# A nanobody against a Pasteurella STAS-like domain

The starting design is a 126-residue nanobody that rests all three of its binding loops, the CDRs, against a STAS-like domain-containing protein from Pasteurella.

Target sequence, possibly one domain of the protein: METVKILEILGDSPMARSQAKTIAKILPHQGNIQVDFKDVQIVGQGFADQLFRVFKNEHPNVNLIPINMSEDVEFMVRHVGGI

Starting nanobody: QVQLVESGGGLVQPGGSLRLSCAASGSSGYFIGMGWYRQAPGKQRELVAHILGYVIPEYADSVKGRFTISRDNAKNTVYLQMNSLKPEDTAVYYCNEEVEEDYDPDSEPVKIETSWGQGTQVTVSS

Computed backbone of the complex, before any changes:
Amino acid sequence: METVKILEILGDSPMARSQAKTIAKILPHQGNIQVDFKDVQIVGQGFADQLFRVFKNEHPNVNLIPINMSEDVEFMVRHVGGI
Amino acid sequence: QVQLVESGGGLVQPGGSLRLSCAASGSSGYFIGMGWYRQAPGKQRELVAHILGYVIPEYADSVKGRFTISRDNAKNTVYLQMNSLKPEDTAVYYCNEEVEEDYDPDSEPVKIETSWGQGTQVTVSS
């Protein structure tokens, strides 16, 4: 199972859709992928929507599994329908 | 306003090495990446090496194995270590930074701002 660590790639507050596109560029296009939010404080709605809705719709064989979310991150991921 | 200050260019013999640096200051917006492009006389500017986010390197095929890009996040500075230099590496090397201008979850199209340094000359000649 592959793991992508958000903190080391984008820092603790990814906000923008283009930052999610940076993550999507290095993701496999199928399979289970852990998205590790350890020490990420907050994410923006654009970031979360682009990663958990838009990318998922473009690649329906991918299963993104967010882990280690703060309360603020989990709220946003749920808000955009990612879980 | 972002300012990108390049340094480290110069004249070097084939097979030699140079290290370029680019310090960014005054950045605004949401960081996407930084990197190096080059332009030889009469040619279009081309990618050399880029770091996506803070850590993910990309390289043009022509420099893989010879050039290494790295970043010092505390200083907002990227470095390009250029080894085994060839005459075809002769060009003006430009640092760039990409950011998404202002966050807007409903924005389409996404507004990308690309900034460029003034360039540093690299000349590889016997």

Numbering is sequential along each chain, with no antibody scheme. CDR1 lies over the target's loop residues M15 and A16 and the helical S18 and Q19. CDR2 covers a hydrophobic patch formed by target I9, L10 and I26, while CDR3 reaches around target R17 and S18 to Q45. All structures are predicted, and changes in binding are judged by a model's rating of the interface, without experiments.

Each mutant is built on, and compared with, the best design so far, called the template.

## Y30E

In CDR1, Y30 rests against target M15 and A16. Glutamate here is predicted to diminish binding sharply, and the nanobody can no longer be placed reliably. In this background, a charge may be a poor replacement for a ring beside two nonpolar residues.

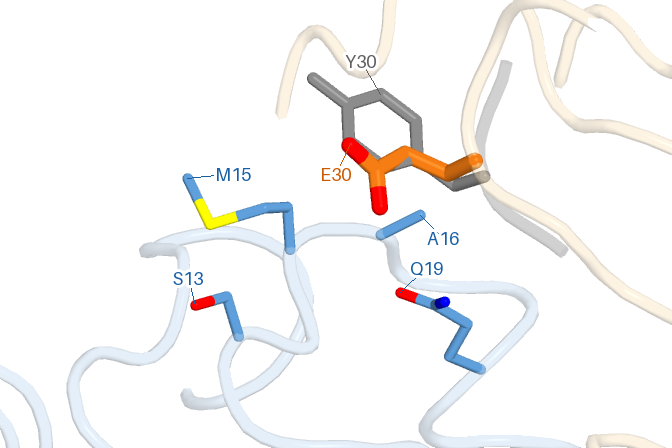
Y30E near target M15 and A16, with the old side chain gray, the new one orange and target residues blue. Here and below, any dashes link polar atoms that lie close in one sampled model; the text goes by what most predictions agree on, which may be fewer bonds.

## F31I

F31 hydrogen-bonds to target Q19 through its backbone. With isoleucine, predicted affinity falls. The bond survives, so the contacts do not explain the loss; perhaps the aromatic ring helps shape CDR1.

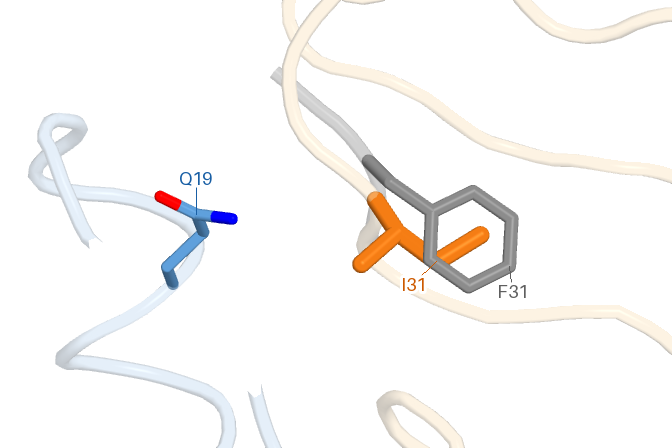
F31I beside target Q19.

## Y30E, V55L, S107N and V110E

Y30 touches target M15 and A16, and V55 in CDR2 touches target E8 and I9. In CDR3, V110 leans on target R17, which S107 only grazes. Together, the four substitutions are expected to enhance affinity, and this mutant becomes the template.

E30, L55 and N107 keep their predecessors' contacts, while E110 stays against R17 and adds a salt bridge to target K21. That charge pair is a plausible source of the gain, though it is not isolated. Notice that Y30E, damaging alone, is tolerated in this company.

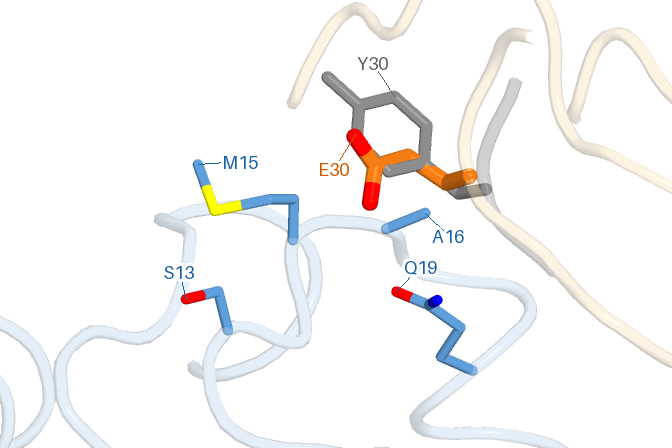
Y30E among target S13, M15, A16 and Q19.

## E30Y and Y54V

E30 lies against target M15 and A16. Y54 in CDR2 covers target I9 and L10, and its backbone hydrogen-bonds to that of I9. The double mutant is far inferior by the score and has no dependable binding geometry. Since tyrosine at position 30 served in the starting design, suspicion falls on valine, which may be too short to cover the patch.

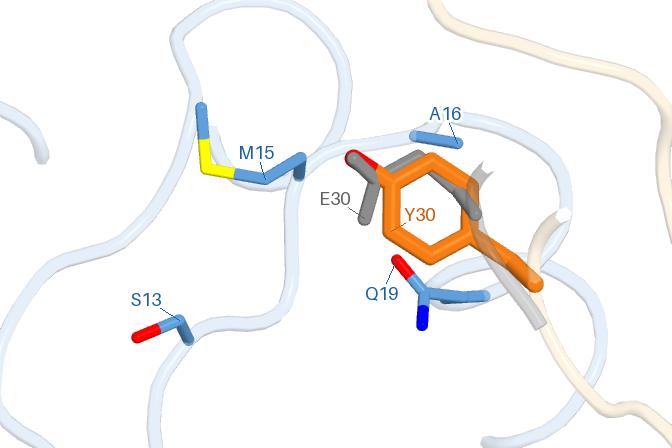
E30Y near target M15 and A16.

## Y54F

This substitution removes only the hydroxyl from the ring over target I9 and L10. Predicted affinity is essentially unchanged, and the template keeps tyrosine. F54 retains the backbone bond and both contacts, and also reaches target G11. Elsewhere, binder E58 regains a salt bridge to target K25 seen in the starting design, while E110 sits less closely against target K21. The hydroxyl appears dispensable.

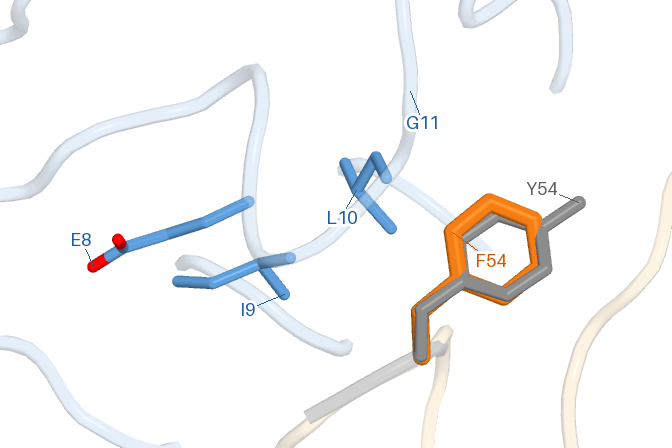
Y54F beside target I9, L10 and G11.

## I32R, E58A, E100S and P105D

I32 touches target S18, and E58 brushes target K25. E100 lies against target A16 and hydrogen-bonds to both the backbone and side chain of S18. P105 contacts target Q45 and bonds through its backbone to target R17.

Predicted affinity falls steeply, and the model finds no convincing complex. Altering both partners of S18 may disrupt the middle of the interface, but any of the four changes could contribute.

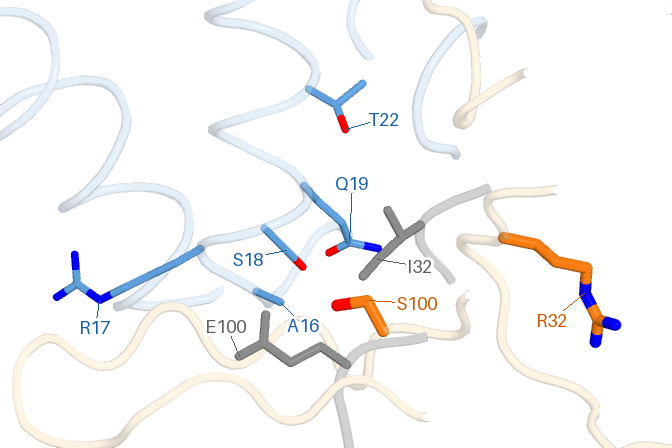
E100S and I32R overlaid on the template's pose, near target A16, S18 and Q19.

## Y103E and E108Y

In CDR3, Y103 rests on target M15 and A16 and hydrogen-bonds to the target backbone at M15, Q45 and G46. E108 hardly reaches target R17. The exchange is predicted to boost binding, and both substitutions are carried forward.

E103 keeps the M15 contact and the G46 bond, Y108 settles against R17, and binder E58 forms its salt bridge with target K25. Aromatic rings pair well with arginine's flat, charged end, which may outweigh the bonds lost at position 103.

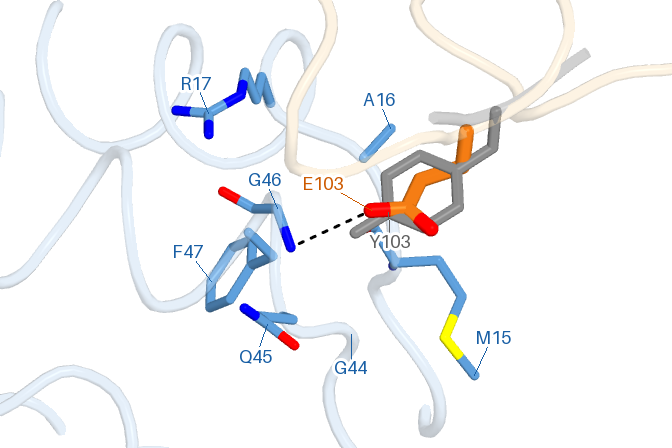
Y103E among target M15, A16, Q45 and G46.

## E101V

E101 in CDR3 has no lasting contact with the target. The valine mutant is superior by the score and becomes the template. V101 makes no steady contact either, and binder E103 loses its contact with target M15, so the interface offers no explanation. An effect on loop shape or net charge is possible.

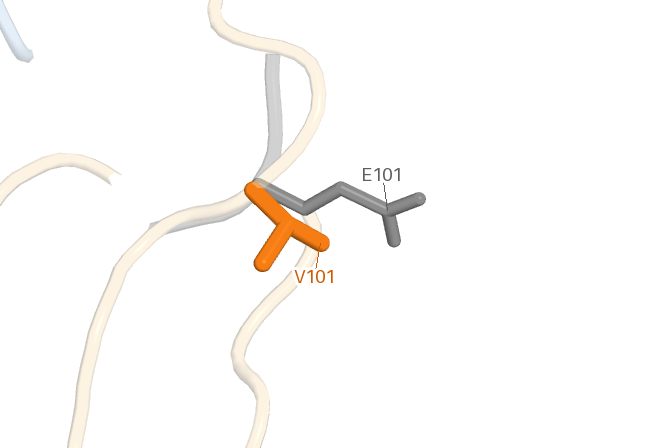
E101V, with no target residue near enough to draw.

## F31W, L52R, P105W and Y108F

F31 bonds to target Q19, and L52 in CDR2 touches target K25. P105 and Y108 both hydrogen-bond to target R17, with P105 also against Q45. This set is expected to reduce affinity greatly, and it leaves the nanobody's placement uncertain. Two bulky tryptophans could crowd the loops, and arginine could repel K25, but these effects cannot be separated.

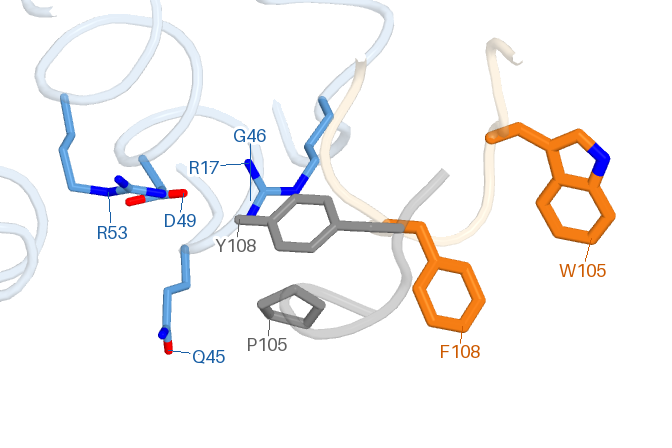
Y108F and P105W near target R17, Q45 and D49.

## Y108L and E110I

Y108 lies along target R17 and hydrogen-bonds to it, while E110 pairs with target K21. The two aliphatic replacements are predicted to diminish binding. L108 still touches R17, and I110 touches R17 and K21, but the hydrogen bond and salt bridge are gone. These basic residues seem to prefer polar partners to nonpolar contact alone.

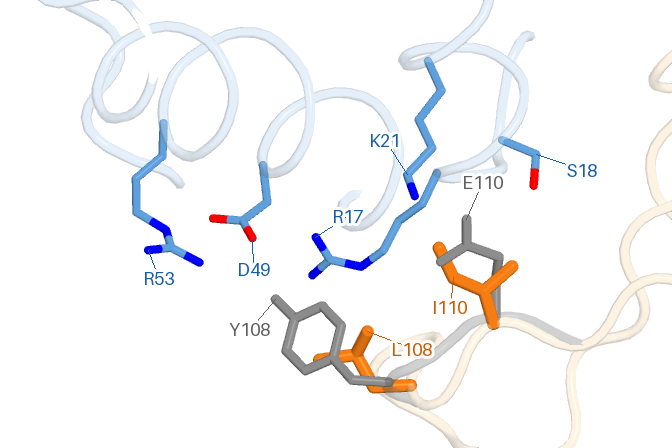
E110I and Y108L beside target R17 and K21.

## I32L and I112L

I32 sits against target S18, which I112 in CDR3 only skims. With leucine at both positions, predicted affinity holds about level, and the template stays. L32 touches target S18 and Q19; binder E110 gains contact with target R17, and L52 loses target K25. Both substituted sites apparently tolerate a reshaped side chain of equal size.

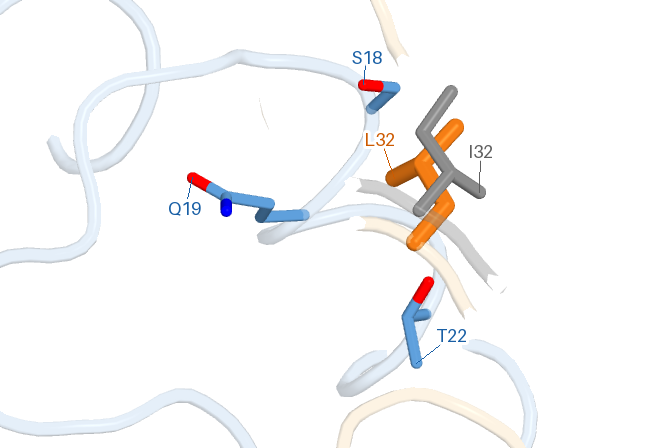
I32L near target S18, Q19 and T22.

## F31P, Y54V, L55M and E58W

F31 makes the backbone bond to target Q19, Y54 and L55 cover target E8 through L10, and E58 pairs with target K25. The mutant is much inferior by the score, with no trustworthy arrangement of the two chains. Several causes are plausible: proline restricts the backbone and lacks an amide hydrogen, valine removes the ring at 54, and tryptophan cannot form a salt bridge.

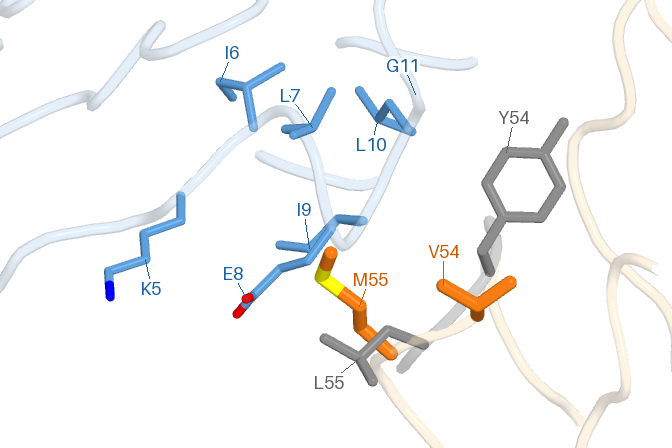
Y54V and L55M overlaid on the template's pose, beside target E8, I9 and L10.

## I56N and E58I

I56 contacts target I9 and I26, near the salt bridge from E58 to target K25. These substitutions are expected to reduce affinity severely, and no reliable complex emerges. The likely problem is mismatched chemistry, with a polar amide facing two isoleucines and a hydrocarbon facing lysine's charge.

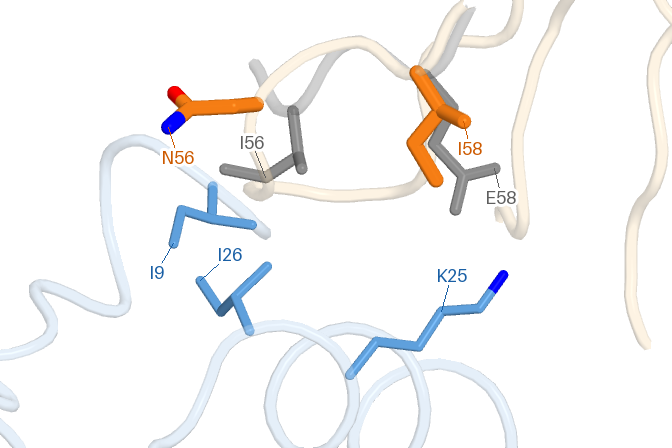
E58I and I56N overlaid on the template's pose, near target I9, K25 and I26.

## E30Y, Y54R, E100D and Y108P

E30 touches target M15 and A16, Y54 covers target I9 and L10, E100 grips target S18, and Y108 bonds to target R17. Predicted affinity falls by a wide margin.

The nanobody still docks, and Y30 and R54 even extend the old contacts. However, the shorter D100 loses A16 and the bond to the S18 backbone, P108 touches R17 without a hydrogen bond, and binder E58 loses its salt bridge. These losses, along with a charge on the hydrophobic patch, may account for the drop.

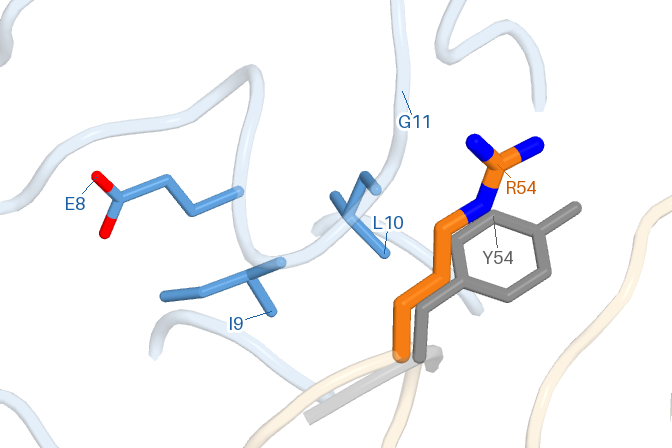
Y54R beside target I9, L10 and G11.

## F31L and E110S

F31 bonds to target Q19, and E110 pairs with target K21. The combination is predicted to diminish binding strongly. L31 keeps the backbone bond, but S110 loses K21 and merely brushes target R17 and S18. The missing salt bridge probably matters, and F31I suggests that losing the ring adds to the cost.

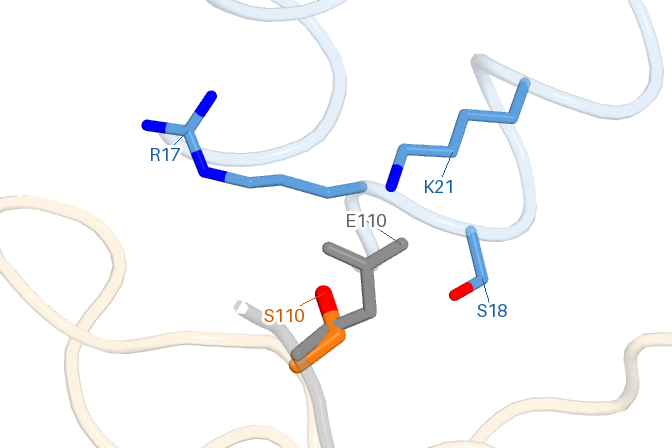
E110S near target R17, S18 and K21.

## P105M

P105 rests on target Q45 and makes a backbone hydrogen bond to target R17. Methionine is inferior by the score. It keeps the Q45 contact but loses the bond, and binder E103 slips off target A16. Proline's rigidity may hold CDR3 in a shape that suits both interactions.

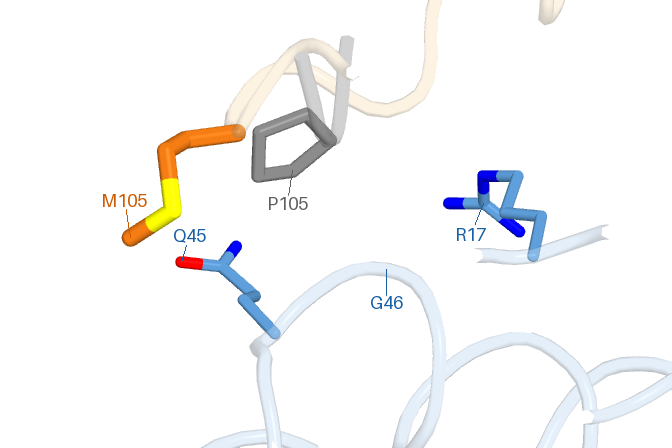
P105M among target R17, Q45 and G46.

## F31G and Y54F

F31 and Y54 make backbone bonds to target Q19 and I9, respectively. With both replaced, predicted affinity falls drastically, and the binding mode becomes uncertain. Y54F alone was neutral in an earlier template, so glycine is the likelier cause, perhaps because it loosens CDR1.

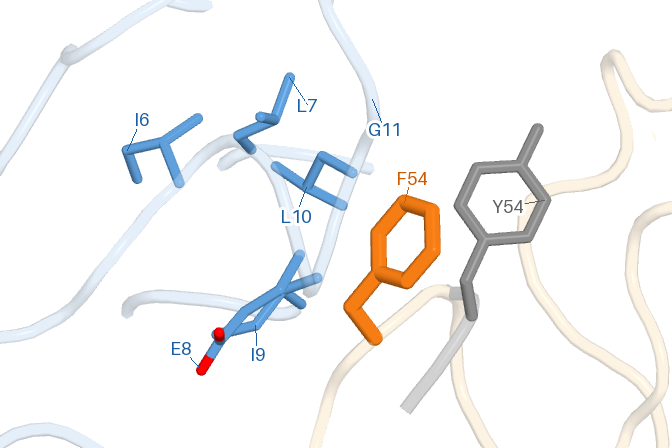
Y54F overlaid on the template's pose, beside target I9 and L10.

## I56L and E103M

I56 contacts target I9 and I26, and E103 touches target A16. This pair is expected to reduce affinity substantially, and the model cannot settle on a placement. Leucine's different branching may fit the patch poorly, or methionine may disturb CDR3; there are no dependable contacts to decide between them.

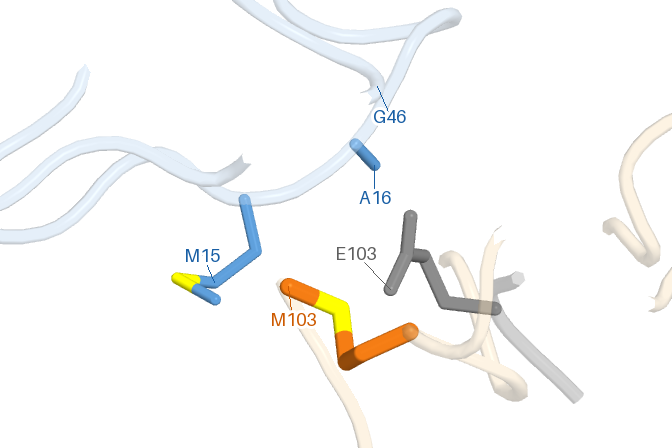
E103M overlaid on the template's pose, near target M15, A16 and G46.

## F31Y and G33A

F31 bonds through its backbone to target Q19, while nearby G33 has no steady target contact. The pair is predicted to boost binding, and both substitutions are kept. Y31 makes the same bond and A33 gains no steady contact, so the improvement may come from within CDR1. Tyrosine preserves the ring and alanine limits backbone freedom, though neither is tested alone.

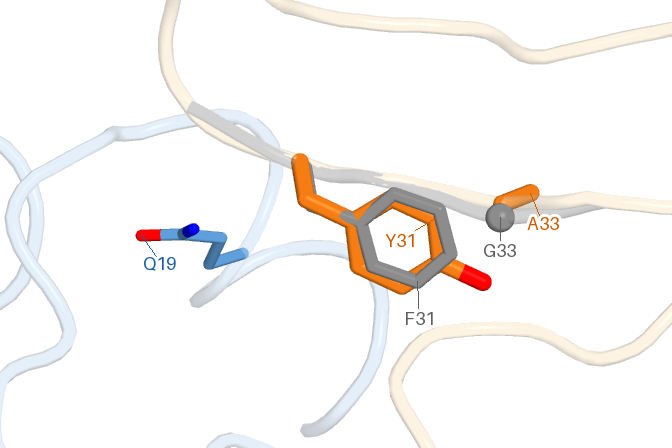
F31Y and G33A near target Q19.

## The resulting design and what the target favors

The best design carries Y30E, F31Y, G33A, V55L, E101V, Y103E, S107N, E108Y and V110E. It is far superior to the start by the score, and its interface is modelled with confidence.

Final nanobody: QVQLVESGGGLVQPGGSLRLSCAASGSSGEYIAMGWYRQAPGKQRELVAHILGYLIPEYADSVKGRFTISRDNAKNTVYLQMNSLKPEDTAVYYCNEEVEVDEDPDNYPEKIETSWGQGTQVTVSS

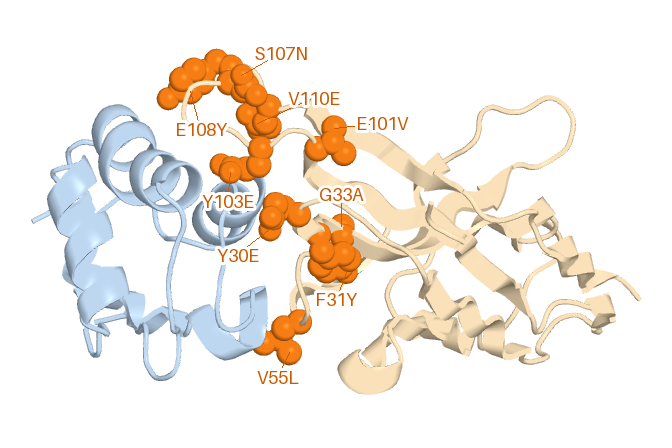
The final complex, with the target pale blue, the binder pale orange and side chains that differ from the start as orange spheres.

The predictions favor nonpolar cover for target I9, L10 and I26. CDR2 supplies it with an aromatic ring at 54, where the backbone also pairs with I9, an aliphatic residue at 55 and isoleucine at 56. Acidic side chains suit the target's lysines, with binder E58 facing K25 and E110 facing K21.

In the middle of the site, binder E100 has the reach to bond to both the backbone and side chain of target S18, beside isoleucine or leucine at 32. Target R17 is held by the backbone of P105 and by Y108, which in the final model also hydrogen-bonds to target D49. The predictions also prefer an aromatic residue at 31 and valine over glutamate at 101, possibly for loop shape.

They disfavor small or aliphatic residues at 31, loss of proline at 105, and combinations that remove the salt bridges or put polar side chains on the hydrophobic patch. Glutamate at 30 is tolerated only alongside other substitutions, so it should be judged in context. Many of these preferences rest on grouped changes and are less certain for any single position.